User: The target is a phage gp6-like head-tail connector protein. Where does this 72-residue minibinder sit on it?

Target: MLYEYEEMQFTDELLGKEVLPQHVERAEKALYAFAKRLGVLEGDIVRSYLVDELVQLYIYRFVCVDKAYALPGAYTRDGSTDDFYSKKLQYIDERITMCEKQITPEELTGDPTKYARYRTVEIFRG

Starting binder: SEKLSNKEVVQALLDIYDELAELDDEDPKDIEIARQLKEKAIDVMNRLEGPPNIVAAYIYKFVMEIIEIFLQ

Structure prediction before any mutation:
């Protein structure tokens, strides 16, 4: 795995205090799913500033999910509640959308020629 | 079938996500498991007592988006 809970620093001062190992594990798997949507194999992913930022956001999304689900159900269907974690979840989801738009296969792998070697170039030659 | 609270539904959906996260979307056996997990996610939501809260709706949407990677 690329991200180890014990070695990470969490940049959000409030939500970082709530991070558990399971949030980090789930966030790395979410990164793999994102990479798959771009055609990038999980074994080709390398860490970078932008990729690390996306993983931080995925971690905080899972923290907010854990914390917000304890709220009364009657007020949460349309997202109009004033509870802190539900509002934070909406904000983080917006930031994830923006961050994902900035990340390309080249950013995920650190080398656009490396990715071409594994899939497209090998299939085309053979 | 037994009814579930929002808390129980969210936990069940997270368990489904954890199962999906171990699957290979290029392996036919894992694609079939993902199809079965889709049916399980739908069943979990149908067993919810009352309307889903915002968190259950978010996790359900997220789980279904991951499943669609397998079923394309």
């Amino acid at each position: 795995m690329l991200y180890e809970y014990e070695e990470m620093q969490f940049t959000d001062e409030l939500l970082g205090k709530e991070v558990l190992p399971q949030h980090v594990e789930r966030a790395e798997k979410a990164l793999y799913a994102f990479a798959k949507r771009l055609g990038v194999l999980e074994g080709d992913i390398v860490r970078s500033y932008l990729v690390d930022e996306l993983v931080q956001l995925y971690i905080y999304r899972f923290v907010c999910v854990d914390k917000a689900y304890a709220l009364p159900g009657a007020y949460t269907r349309d997202g109009s509640t004033d509870d802190f974690y539900s509002k934070k979840l909406q904000y983080i989801d917006e930031r994830i959308t923006m961050c994902e738009k900035q990340i390309t296969p080249e950013e995920l792998t650190g080398d656009p020629t490396k990715y071409a070697r594994y899939r497209t170039v090998e299939i085309f030659r053979g | 079938s037994e009814k579930l609270s929002n808390k129980e539904v969210v936990q069940a959906l997270l368990d489904i996500y954890d199962e999906l996260a171990e699957l290979d979307d290029e392996d036919p056996k894992d694609i079939e498991i993902a199809r079965q997990l889709k049916e399980k996610a739908i069943d979990v939501m149908n067993r919810l007592e009352g309307p889903p809260n915002i968190v259950a709706a978010y996790i359900y949407k997220f789980v279904m988006e991951i499943i669609e990677i397998f079923l394309q």

Model: The site is helical, with the target's Phe62, Val65, Tyr69 and Leu89 offering nonpolar surface among charged residues such as Arg26, Lys36 and Arg61. The binder meets it mainly with helices 1 and 3. All structures and outcomes here are computed predictions, not measurements.

User: Each step builds on the current lead, initially the starting binder. What do leucine in place of Asp18 and lysine in place of Ile69 do to the strength of the complex?

Model: They are predicted to weaken it greatly, leaving no reliable pose. Asp18's salt bridge to target Arg26 is removed, and a positive charge lands where Ile69 rests against target Ala33 and Arg37. Either mutation could hurt.

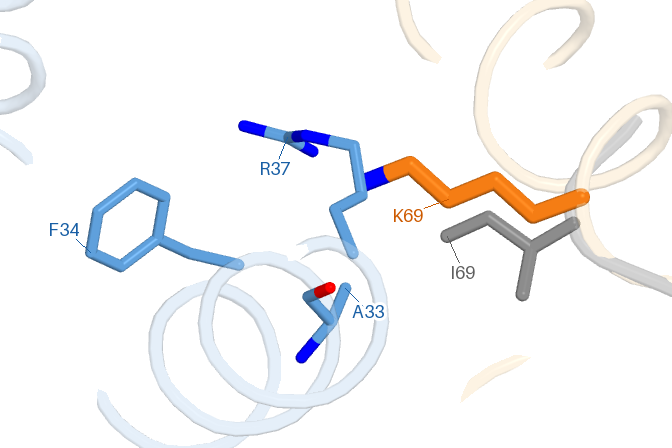
Lysine (orange) in place of Ile69 (gray), overlaid on the earlier pose, with target Ala33 and Arg37 (blue). Dashes in these pictures mark polar contacts in a single prediction; the discussion ignores those that don't recur across predictions.

User: Are arginine in place of Ile54 and aspartate in place of binder Phe62 expected to increase affinity?

Model: No, a decrease is expected. Asp62 pairs with target Arg61, but gives up the ring's packing against target Ala30, Arg61 and Phe62. Arg54 only grazes target Gln90, which isoleucine leans on.

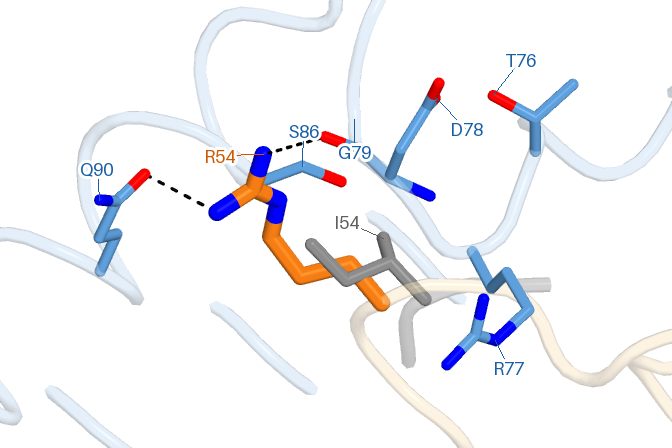
Arginine in place of Ile54, with target Ser86 and Gln90.

User: With tryptophan in place of Asp18 and glutamate in place of binder Phe62, how well does it bind?

Model: Much less well, by prediction, and its placement becomes uncertain. Removing both the salt bridge to target Arg26 and an aromatic packing group is a plausible cause.

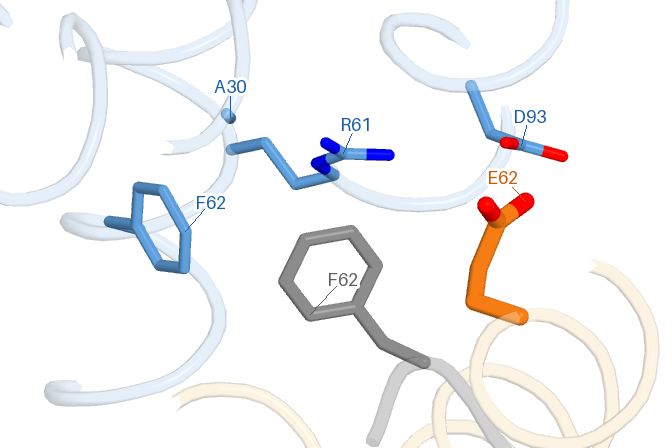
Glutamate in place of binder Phe62, with target Ala30, Arg61 and Phe62.

User: Are threonine in place of Tyr17 and leucine in place of Ile54 deleterious?

Model: Yes, severely so in the prediction, with no dependable pose. Tyr17, on helix 1, hydrogen-bonds to the backbone of target Arg26 and Ala30, which threonine is probably too short to reach. The swap beside target Gln90 is chemically milder.

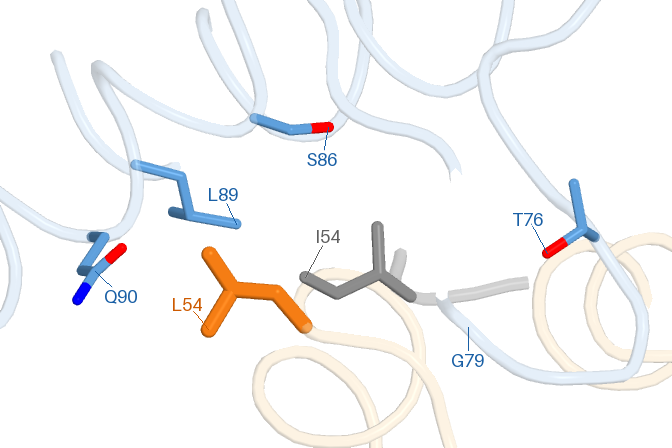
Leucine in place of Ile54, with target Leu89 and Gln90.

User: What are tryptophan in place of Glu22 and leucine in place of Ile54 likely to do to binding?

Model: A large enhancement is predicted, making this the current lead. Replacing Glu22 sacrifices a salt bridge to target Lys29 but may relieve repulsion from target Glu25. Leu54 still lies against target Gln90. Neither mutation can be credited alone, though threonine now looks the likelier culprit in the previous step.

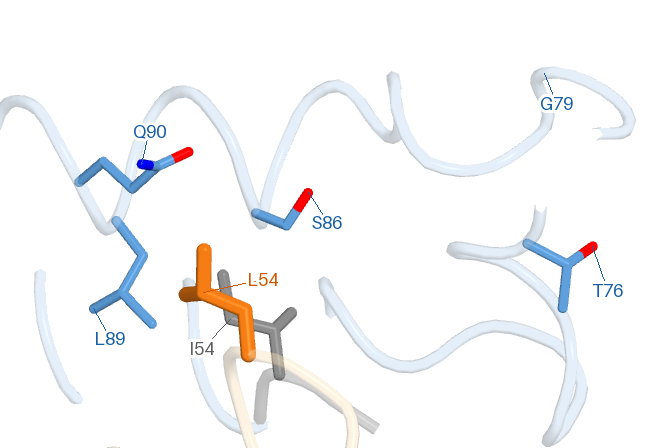
Leucine in place of Ile54, with target Ser86, Leu89 and Gln90.

User: What do tryptophan in place of Asn6 and glutamine in place of Ile69 do to the complex?

Model: They weaken the modelled complex sharply, and no clear pose emerges. Asn6 has no steady target contact to lose, whereas Ile69 nestles against target Ala33, Lys36 and Arg37, where a polar amide may fit poorly.

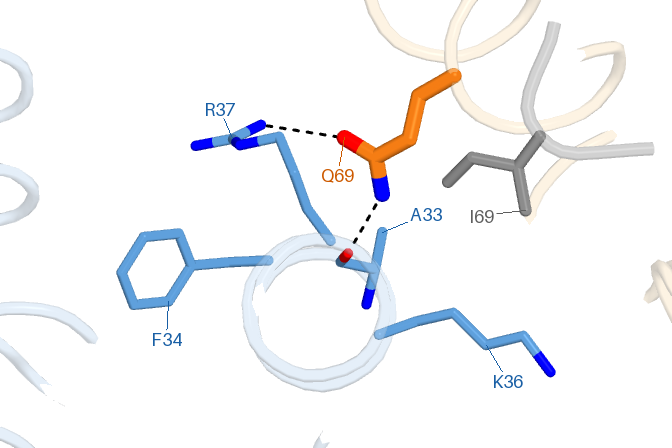
Glutamine in place of Ile69, with target Ala33, Lys36 and Arg37.

User: Are alanine in place of Asp25 and aspartate in place of Asn53 expected to increase affinity?

Model: Yes, an increase is expected, and both loop mutations are carried forward. Ala25 still touches target Lys36, without the salt bridge. Asp53 adds a hydrogen bond to target Tyr69, perhaps because a carboxylate is a stronger acceptor than an amide.

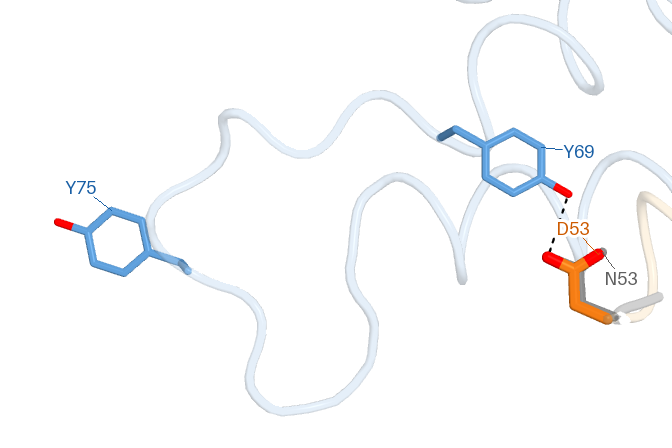
Aspartate in place of Asn53, with target Tyr69 and Tyr75.

User: With glutamate in place of Trp22 and glutamine in place of Ile66, how well does it bind?

Model: Better, by prediction, so this becomes the current lead. The direct contacts don't explain it: Glu22 touches target Lys29 less than tryptophan does, and position 66 only skims target Ala33 either way. New backbone hydrogen bonds may help, from binder Ala21 to target Lys29 and from binder Ile69 and Phe70 to target Lys36.

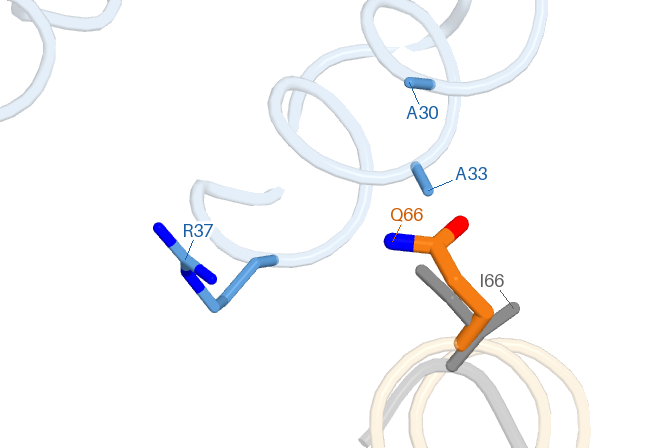
Glutamine in place of Ile66, with target Ala30, Ala33 and Arg37.

User: Are asparagine in place of Asp53 and leucine in place of binder Phe62 deleterious?

Model: Yes, a large loss is predicted. Position 53 lets go of target Tyr69. Leu62 keeps the ring's packing partners, but binder Tyr17 loses its hydrogen bonds to the target backbone, suggesting a wider disturbance.

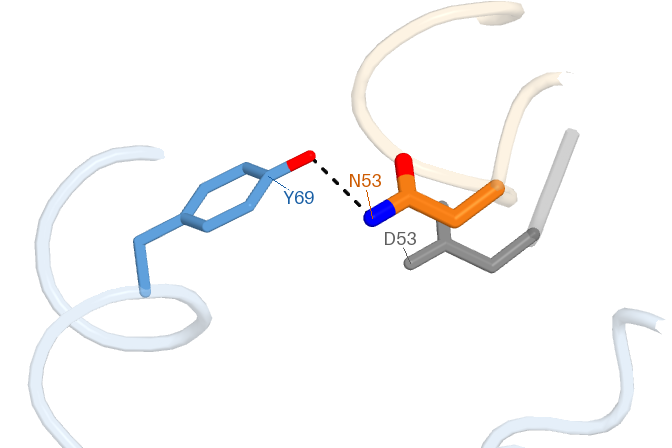
Asparagine in place of Asp53, with target Tyr69.

User: What are lysine in place of Glu22 and valine in place of Ile69 likely to do to binding?

Model: Nothing notable is predicted, so the current lead stays. Position 22 gives up only a faint contact with target Lys29. Valine, branched and nonpolar like isoleucine, preserves the packing against target Ala33 and Lys36 and the backbone hydrogen bond.

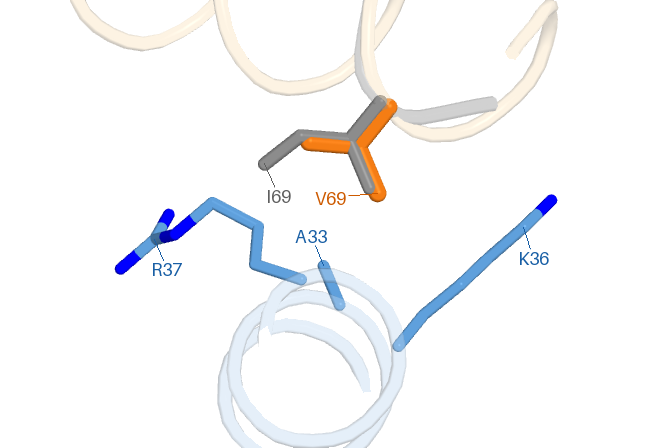
Valine in place of Ile69, with target Ala33, Lys36 and Arg37.

User: What do histidine in place of Leu14 and valine in place of Ile69 do to the complex?

Model: They are predicted to weaken it greatly. Leu14 fits against target Arg26 and Phe62, whereas the more polar histidine makes only glancing contacts, and nearby binder Tyr17 loses its hydrogen bonds. Val69 loses target Lys36 here, but its tolerance in the previous step points toward histidine.

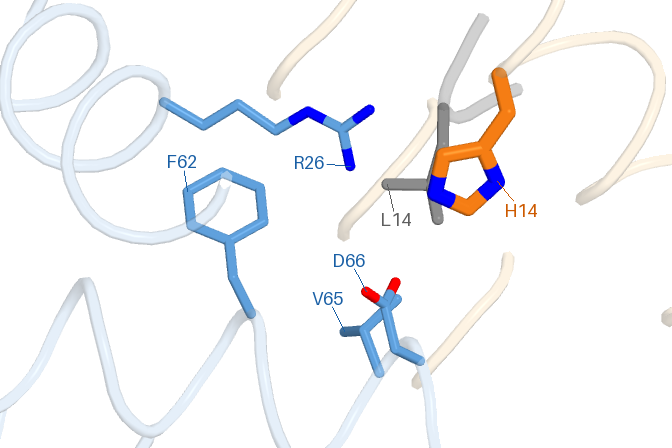
Histidine in place of Leu14, with target Arg26, Phe62, Val65 and Asp66.

User: Are aspartate in place of Ala21 and tryptophan in place of binder Phe62 expected to increase affinity?

Model: No, a large decrease is expected. Position 21 loses its packing and backbone hydrogen bond with target Lys29. Trp62 meets target Arg26 instead of Arg61, while binder Tyr17 loses its hold on Arg26, possibly through crowding.

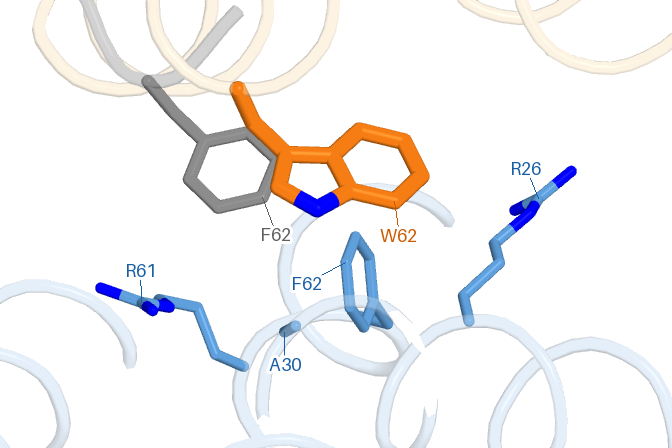
Tryptophan in place of binder Phe62, with target Arg26, Arg61 and Phe62.

User: With leucine in place of Tyr58 and phenylalanine in place of Ile59, how well does it bind?

Model: About as well as before, by prediction, and neither is kept. Leucine cannot make Tyr58's hydrogen bonds to target Arg61 and Asp93, but Phe59 reaches target Phe62 as well as Val65. Added packing may offset the loss.

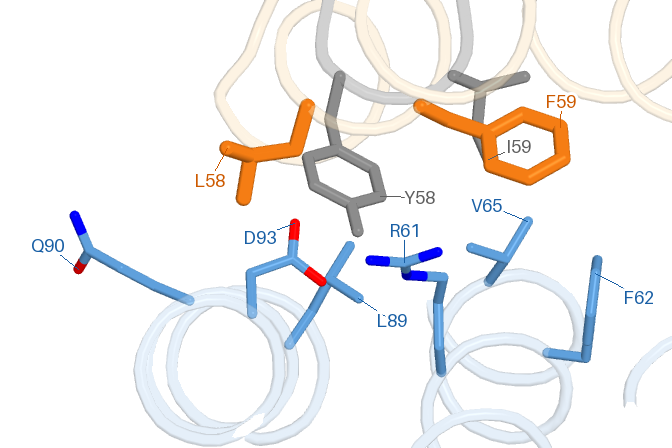
Leucine in place of Tyr58 and phenylalanine in place of Ile59, with target Arg61, Phe62, Val65 and Asp93.

User: Are lysine in place of Val55 and isoleucine in place of binder Phe62 deleterious?

Model: Yes, predicted binding falls steeply. Lys55 forms a salt bridge with target Asp83 but abandons target Val65 and Leu89, and Ile62 merely brushes target Arg61. The new charge pair apparently cannot replace that much packing.

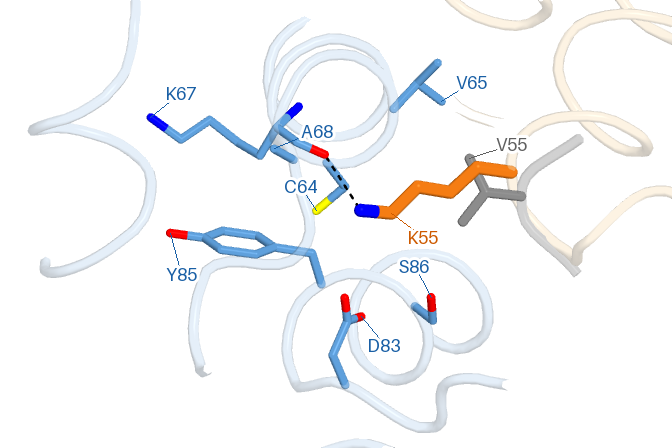
Lysine in place of Val55, with target Val65, Asp83 and Tyr85.

User: What are asparagine in place of Val10 and methionine in place of Gln66 likely to do to binding?

Model: They are expected to diminish it greatly. The direct contacts offer little explanation: Asn10 still meets target Tyr69, and position 66 remains marginal. An amide may suit that ring less than valine does, and binder Tyr58 also loses its hydrogen bond to target Arg61.

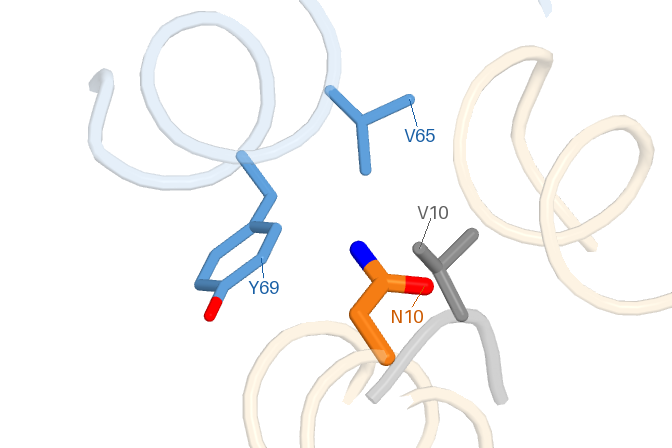
Asparagine in place of Val10, with target Val65 and Tyr69.

User: What do isoleucine in place of Lys7 and glutamine in place of binder Phe62 do to the complex?

Model: The modelled complex is far weaker. Ile7 keeps the contact with target Tyr69. Gln62 hydrogen-bonds to target Arg61 but lacks the ring's packing, which seems the likelier cost.

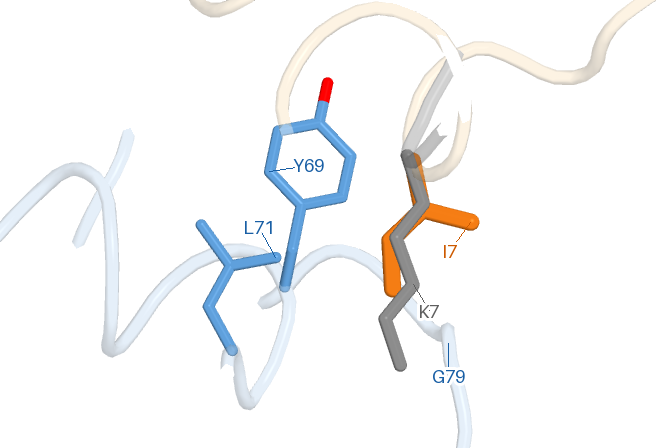
Isoleucine in place of Lys7, with target Tyr69 and Leu71.

User: Are phenylalanine in place of Leu14 and isoleucine in place of Leu54 expected to increase affinity?

Model: No, a large decrease is expected. Phe14 adds contact with target Val65, yet binder Tyr17 comes off target Phe62, and Ile54 only grazes target Gln90. Both mutations stay hydrophobic, so shape seems to matter.

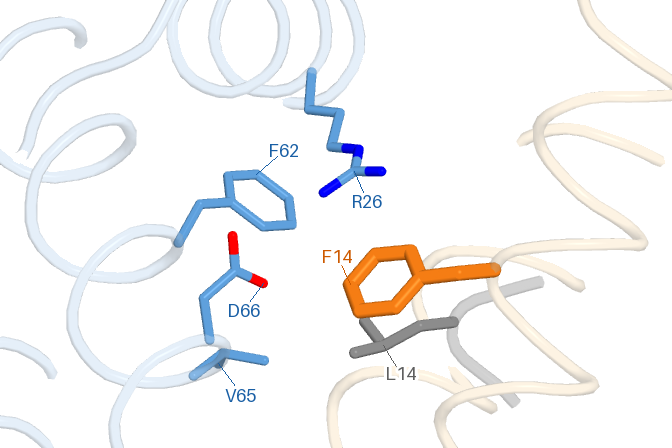
Phenylalanine in place of Leu14, with target Arg26, Phe62 and Val65.

User: With phenylalanine in place of Asn6 and aspartate in place of Val55, how well does it bind?

Model: Far less well, by prediction, with no trustworthy pose. Val55 sits among target Val65, Tyr69 and Leu89, where burying a carboxylate is probably costly. Extra bulk at position 6, which touches target Tyr69 in the current lead, could contribute.

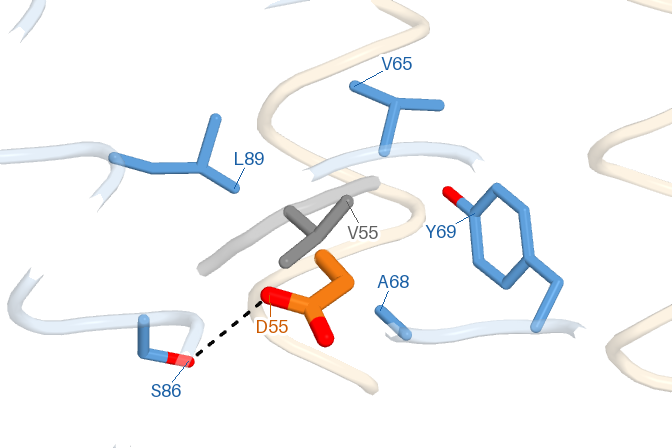
Aspartate in place of Val55, with target Val65, Tyr69 and Leu89.

User: Is tryptophan in place of both Tyr17 and binder Phe62 deleterious?

Model: Yes, weaker binding is predicted. Trp17 lies against target Arg26, Lys29 and Ala30 without tyrosine's hydrogen bonds, while Trp62 retains target Arg61 and Phe62. Keeping aromatic packing may limit the damage.

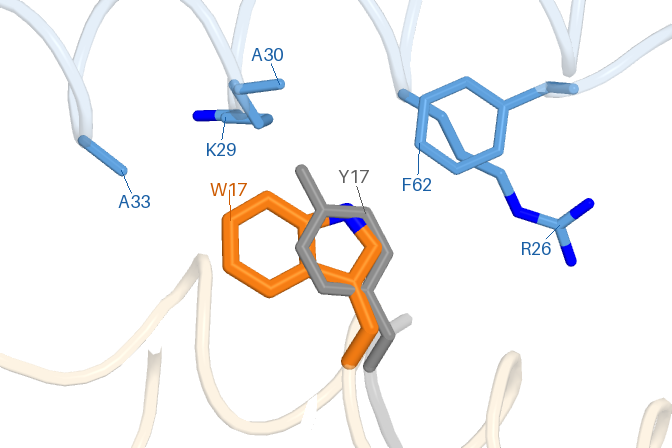
Tryptophan in place of Tyr17, with target Arg26, Lys29 and Ala30.

User: Which design comes out best overall?

Model: The lead from the eighth step, with alanine in place of Asp25, aspartate in place of Asn53, leucine in place of Ile54 and glutamine in place of Ile66. It is predicted to bind far better than the start, with a confidently modelled interface.

Final binder: SEKLSNKEVVQALLDIYDELAELDAEDPKDIEIARQLKEKAIDVMNRLEGPPDLVAAYIYKFVMEQIEIFLQ

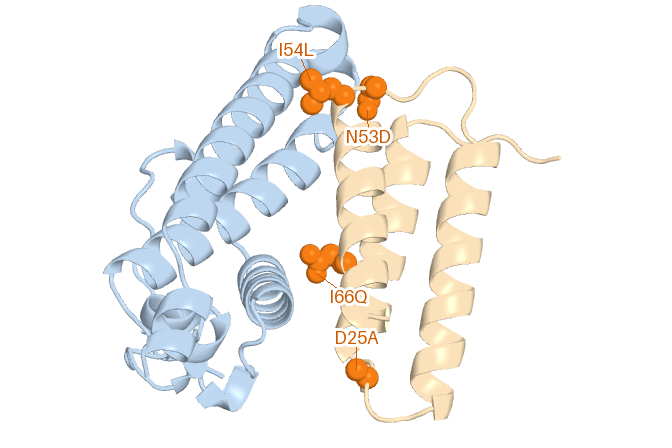
The final complex, with the target pale blue, the binder pale orange and side chains that differ from the start as orange spheres.

User: What does this target want from a binder?

Model: Mutations come in pairs here, so single-position preferences are inferences. On helix 1, the predictions favor nonpolar Val10 against target Tyr69, medium-sized Leu14 against target Phe62, and Tyr17 hydrogen-bonding to the target backbone. They also favor acidic Asp18 beside target Arg26 and small Ala21 beside target Lys29.

In the loop and helix 3, they favor Asp53 hydrogen-bonding to target Tyr69, Leu54 against target Gln90, nonpolar Val55 by target Val65 and Leu89, phenylalanine at 62 against target Arg61 and Phe62, and isoleucine or valine at 69 against target Ala33. Binder positions 22, 58 and 59 appear more adaptable.

The predictions disfavor charged or polar replacements at binder positions 10, 14, 55, 62 and 69, even when these add a salt bridge or hydrogen bond, as well as changes that dislodge Tyr17. Every variant replacing binder Phe62 is predicted to bind less well.